A protein that binds across exposed β-strands and their loops has to solve two chemical problems at once: covering greasy side chains, and accommodating the polar groups scattered among them. This site on RecO, a DNA repair protein from the Patescibacteria group, posed both, with valines, a leucine and a tryptophan lying close to charged side chains and hydroxyls.

The target sequence: MVERSFICQAVVLKRTSIGETDRVVTLLSQEYGKFAAVAKGVRKLSSTKRALIEPGNIIKAYCVKTKSWPLLTQASLVDDTAHARESLSQIKQLHQLLEILDQLFVELELDRELFNLILTTRSLILDQRSSISFIRQHLEQIIASLGYQSATQAGFENLTDYITSLTNRKIHSFEYLTPKA

The starting design, a helical minibinder of 92 residues: DEDDFTPAEIDFFLAILYLEYSIEEDDPDLADEFYDFIESGDYDEERFEDIRDRLTPAQRRLLDKIRNFIRGRSQASVRRLFDRILRFLRRQ

This is the structural model for those sequences.
């Protein structure tokens, strides 16, 4: 039998309800890129881990890939966003990052440097000492690693508008990662 | 709306997914046969009974939920639903 079970470290990009108790969890991993998995009955997870699949968390995801769709069978927390949730500005910046990642990435393995850059960019947002300009610079490096021009070189000040132009898909977050002049 | 699913439609998909996972643990070849049957769009009652005979009681309950959902609906509409749910998940 070919192995269908796999484990990966991933950033939780978003969570969508399906049915009454189940979730679709969109994950960004080095090994598999962006993929979605069904998480059965989140209420059956332990109460201390009810926020395991919160957007922005880094988790160790235990998955089974059936022919129908991958299942997230277990998860453990690697790093949460609890401290950033006390700052509205950081929460908004985090959500903009997650939506950008969701739009730009597909189910394709990432090189280690790109995945580490993504994790670093997330950490800079969570670190209240980092400037918007510095965070934006790291996000521009992610975009460049995918082969795109920077937003500025393409004639955009606003990342939301730029990513929309690249993907032809609307980004719903407001613009939080543009340095003020 | 293409992405607007009823609870019954979601339960149908989840039953397929969970049954496939459960069968896979015991008999990977049967899991593949089950998936191929669902994907075929040709939901013959004799094929349901053939598969059912090879399942555990718990797996049979999931299969029966799937069969009951398909009854009373056209096979084409069920196949289109399955494809719609997969397209939705791919966009996630």

The binder's first helix laid L17, Y18 and Y21 across the target's strands, while its second and fifth helices and its C-terminus made further contacts. Each variant was built on the best design so far, called the reference, and compared with it. All structures and binding effects here were computed, and none was tested by experiment.

The first mutation, L to F at position 89, made predicted binding weaker. In the binder's fifth helix, L89 had rested on target V24 and W69. Phenylalanine kept those contacts and reached target V38, and binder F13 and I85 settled against W69, but binder R90 lost its contact with that tryptophan. The ring may have rearranged the local packing without improving the fit.

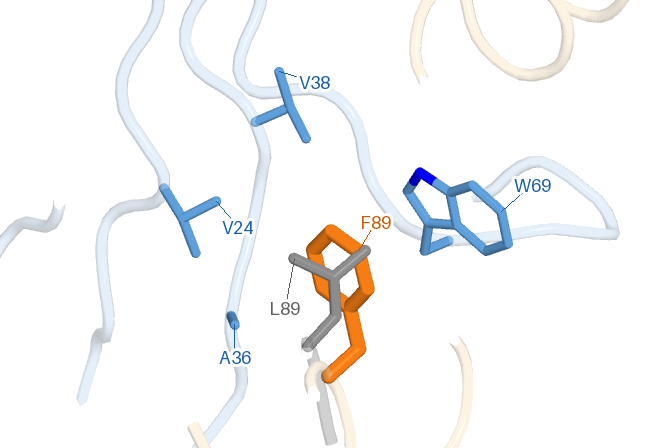
L to F at position 89 near target V24, V38 and W69, with the old side chain gray, the new one orange and target residues blue. These views use one predicted model apiece and draw its polar contacts as dashes; the discussion ignores those that don't recur across predictions.

Combining Y to F at position 18, Y to R at position 35 and D to S at position 36 was predicted to impair binding severely. Binder Y18 had hydrogen-bonded to target D22, which phenylalanine cannot do. In the second helix, Y35 had leaned on target K67 and S68, and D36 had only grazed K67. An arginine beside that lysine could be repelled, but the variant had no reliable bound structure, and the mutations' effects could not be separated.

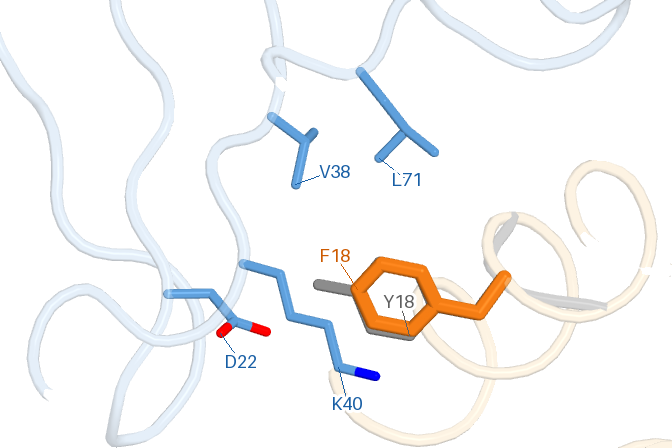
Y to F at position 18, overlaid on the earlier pose, with target D22, V38, K40 and L71.

With F to A at position 13, predicted binding was much weaker. This first-helix residue had hardly touched target W69, so direct contacts did not explain why the modeled placement became uncertain. Its ring may have supported the binder's own fold.

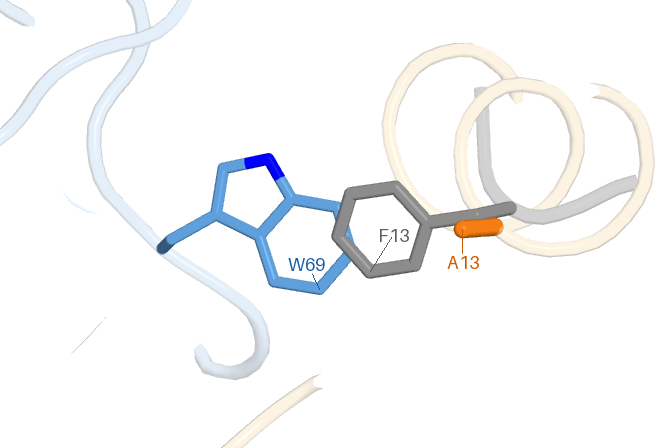
F to A at position 13, beside target W69.

Together, I to Q at position 16, L to F at position 63 and L to Q at position 86 were predicted to improve binding. Position 16 still only brushed target S68, and position 63, in the fourth helix, had no consistent target contact before or after. In the fifth helix, L86 had skimmed the target loop, whereas Q86 hydrogen-bonded to the S68 backbone and packed against W69. Nearby, binder L17, E20, D32 and Y35 shifted their loop contacts. An amide suits exposed backbone, although Q86 was never tested alone. All three mutations entered the reference.

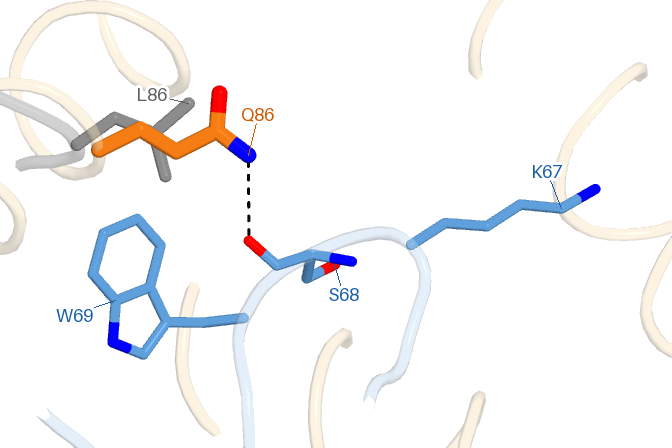
L to Q at position 86, with target K67, S68 and W69.

Predicted binding became far weaker with L to Q at position 17, Y to R at position 18 and E to Q at position 20. Binder L17 had covered target V38, W69 and L71, Y18 had bonded to D22, and E20 had hydrogen-bonded to the loop from T66 to S68. Stripping hydrophobic surface and a negative charge from the first helix could each have contributed, and no dependable complex emerged.

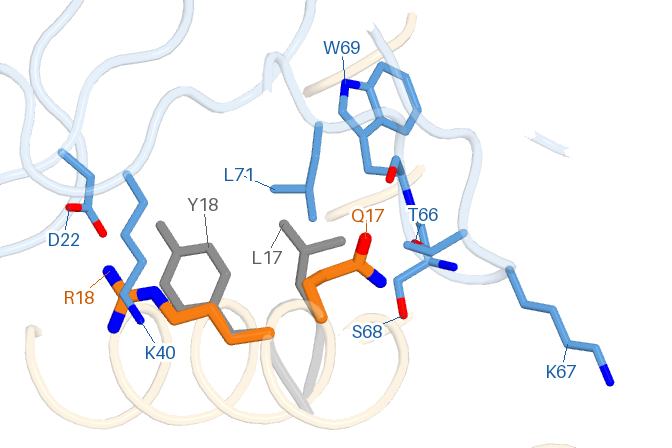
L to Q at position 17 and Y to R at position 18, overlaid on the earlier pose, near target D22, K40, W69 and L71.

A variant carrying Y to F at position 21, L to F at position 89 and Q to R at position 92 also had much weaker predicted binding. Binder Y21 had covered target V64, L71 and T73, while the terminal Q92 had touched V24 and bonded through its backbone to T26. F89 had already been unfavorable in the starting design, but with the new binding mode unresolved, its share of this larger loss was unknown.

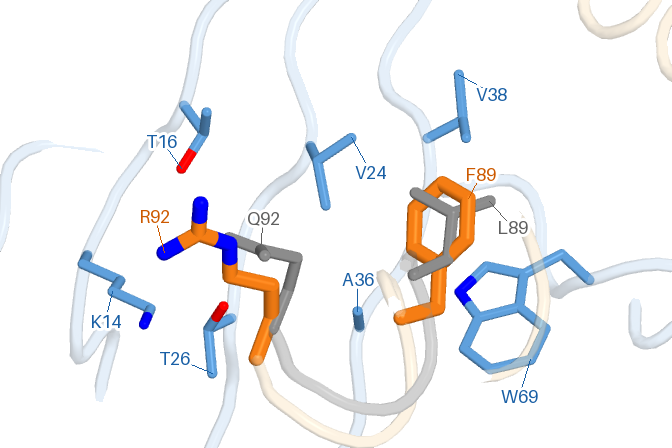
Q to R at position 92 and L to F at position 89, near target T16, V24, T26 and W69.

Y to F at position 18, L to G at position 89 and R to L at position 90 jointly caused a steep drop in predicted binding. The mutations removed the hydroxyl that bonded to target D22, the leucine covering V24 and W69, and the arginine lying against W69. Glycine also tends to destabilize helices. Any of these might explain why the model found no convincing placement.

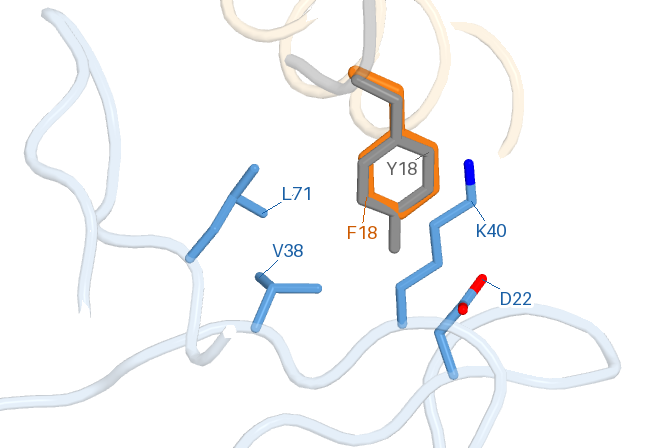
Y to F at position 18, with target D22, V38, K40 and L71.

On its own, Q to H at position 92 was predicted to weaken binding greatly. Glutamine's hydrogen bond to target T26 had used backbone atoms, which histidine shares, yet the docking became uncertain. Perhaps the stiffer ring could not lie against target V24 while keeping the terminus in place.

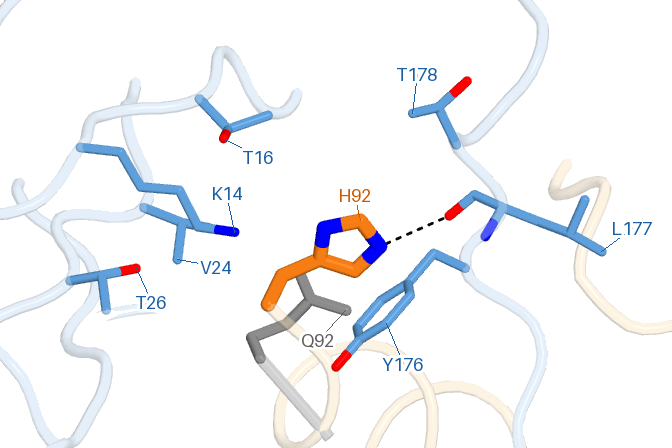
Q to H at position 92, near target K14, T16, V24 and T26.

Predicted binding was stronger after E to L at position 24. This first-helix glutamate had formed a salt bridge with target R4 in the starting design, but scarcely reached it in the reference. Leucine packed against R4, plausibly using the arginine's hydrocarbon stem. Binder E20 and D32 regained contact with target K67, and Y35 with S68, while L17 and E20 gave up some other loop contacts. L24 was carried forward.

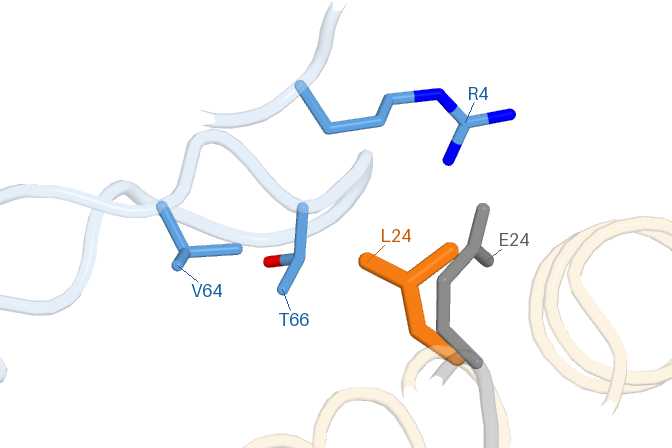
E to L at position 24, with target R4, V64 and T66.

Changing Y to Q at position 21 weakened predicted binding. Tyrosine had spanned target V64, L71 and T73, but glutamine reached only L71, and binder E20 no longer packed against target K67. This stretch of strand seemed to prefer a broad ring to a narrow, polar side chain.

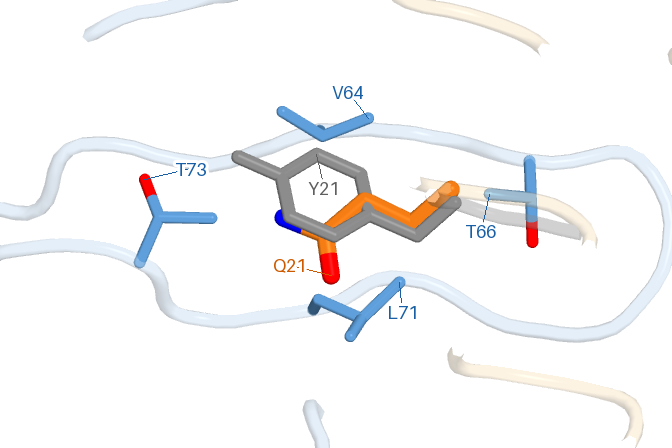
Y to Q at position 21, with target V64, T66, L71 and T73.

The combination of F to L at position 13, Q to R at position 16 and E to T at position 20 gave far weaker predicted binding. In this reference, binder Q16 hydrogen-bonded to target S68, and E20 bonded to both S68 and the loop backbone, while F13 still just brushed W69. Threonine was probably too short to replace glutamate, though there was no trustworthy bound model and the other mutations could also have mattered.

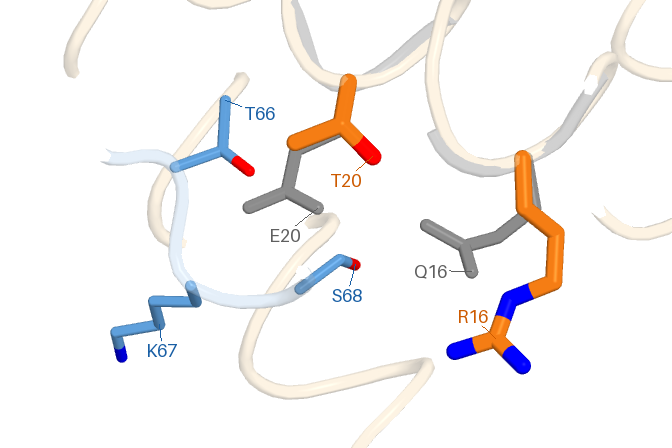
E to T at position 20 and Q to R at position 16, overlaid on the earlier pose, with target T66, K67 and S68.

L to K at position 17 was predicted to impair binding sharply, leaving the binder's position in doubt. Leucine had nestled among target V38, W69 and L71. A lysine there would probably have had to shed water without finding an opposite charge.

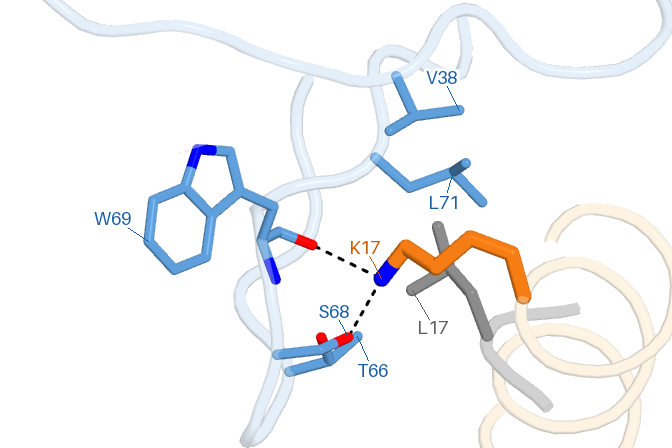
L to K at position 17, near target V38, W69 and L71.

F to W at position 88 strengthened predicted binding. The phenylalanine in the fifth helix had made no lasting contact with the target, whereas tryptophan packed against target T16 and V24. Its larger ring apparently bridged the gap to the strand surface, and no other contacts were lost. The variant became the reference.

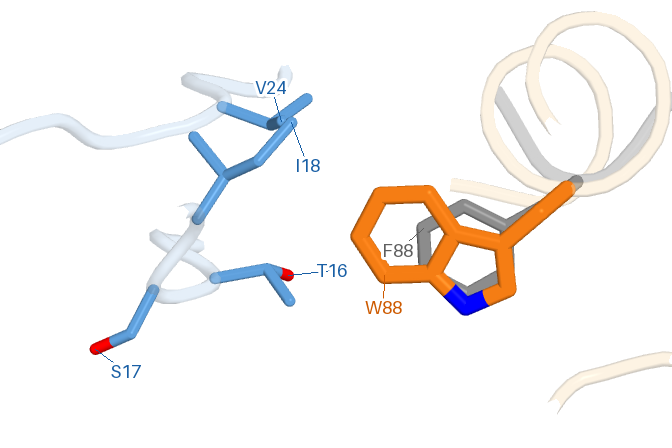
F to W at position 88, with target T16, S17, I18 and V24.

For L to E at position 14, predicted binding was much weaker. The first-helix leucine had packed against target I18, and glutamate instead formed salt bridges with target R23 and R43. Meanwhile, binder L17 lost contact with target W69, Y18 with V38, and Q92 lost a backbone hydrogen bond to K14. The new charge pairs seemed to come at the expense of the fit across the interface.

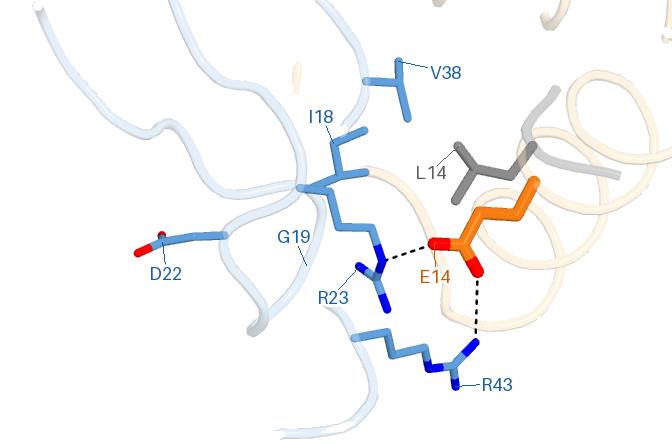
L to E at position 14, near target I18, R23 and R43.

Introducing F to M at position 13, L to M at position 17 and Q to E at position 92 weakened predicted binding drastically. Flexible methionines replaced the ring beside target W69 and the leucine on V38, W69 and L71. Binder Q92, which here hydrogen-bonded to target T16, lost its side chain's ability to donate such a bond. Without a credible complex, the cause could not be narrowed down.

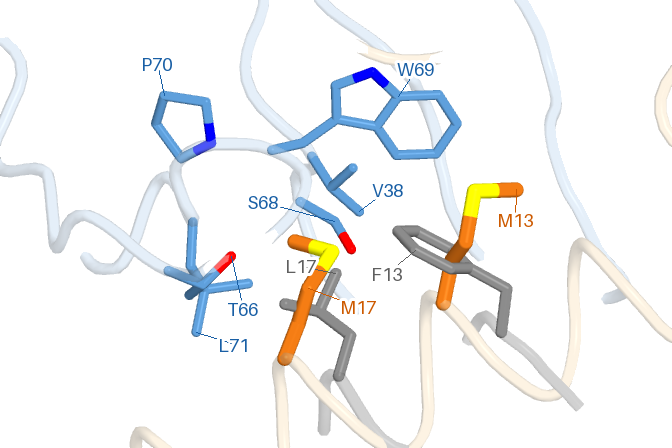
L to M at position 17 and F to M at position 13, near target V38, W69 and L71.

E to L at position 20 left predicted binding far weaker and the binding mode undefined. Glutamate had hydrogen-bonded to target S68 and to the backbone of K67 and S68. Leucine's side chain can make no such bonds, and probably left the loop's polar groups unpartnered.

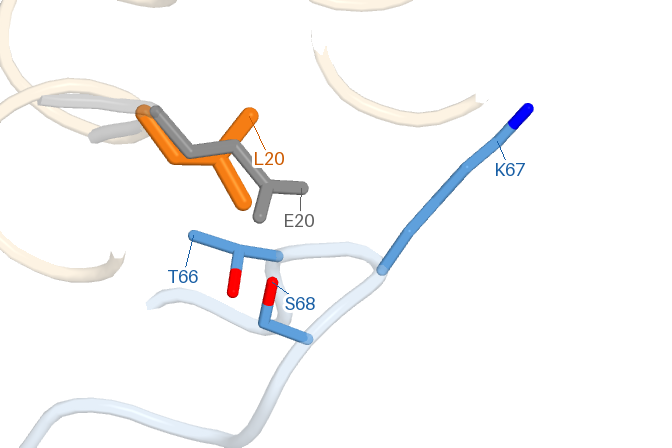
E to L at position 20, overlaid on the earlier pose, with target T66, K67 and S68.

The best design overall was the variant that added W88, retaining Q16, L24, F63 and Q86. Its interface was modeled with confidence, and its predicted binding was much stronger than that of the starting design.

The final sequence: DEDDFTPAEIDFFLAQLYLEYSILEDDPDLADEFYDFIESGDYDEERFEDIRDRLTPAQRRLFDKIRNFIRGRSQASVRRLFDRIQRWLRRQ

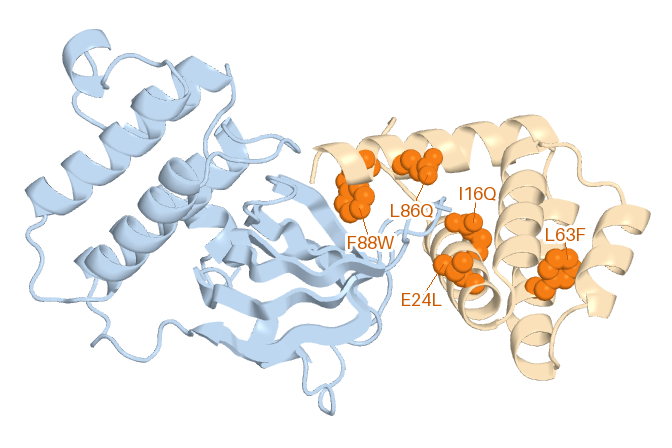
The final complex, with the target pale blue, the binder pale orange and side chains that differ from the start shown as orange spheres.

For this target, the predictions favored a hydrophobic center on the binder's first helix: leucine at 14 against target I18, leucine at 17 among V38, W69 and L71, and tyrosine at 21 over V64, L71 and T73. Around that center they favored placed hydrogen bonds, with binder E20 engaging the target's K67–S68 loop and Q92 meeting T16 and T26. Binder Y18 at target D22, and Q16 and Q86 at S68, fitted the same pattern, though they were only changed in combinations.

At the edges, the models preferred binder L24 against target R4, W88 over T16 and V24, and leucine over phenylalanine at 89. They argued against shrinking F13 to alanine, putting histidine at 92 or leucine at 20, and placing charge at 14 or 17, even where it offered new salt bridges.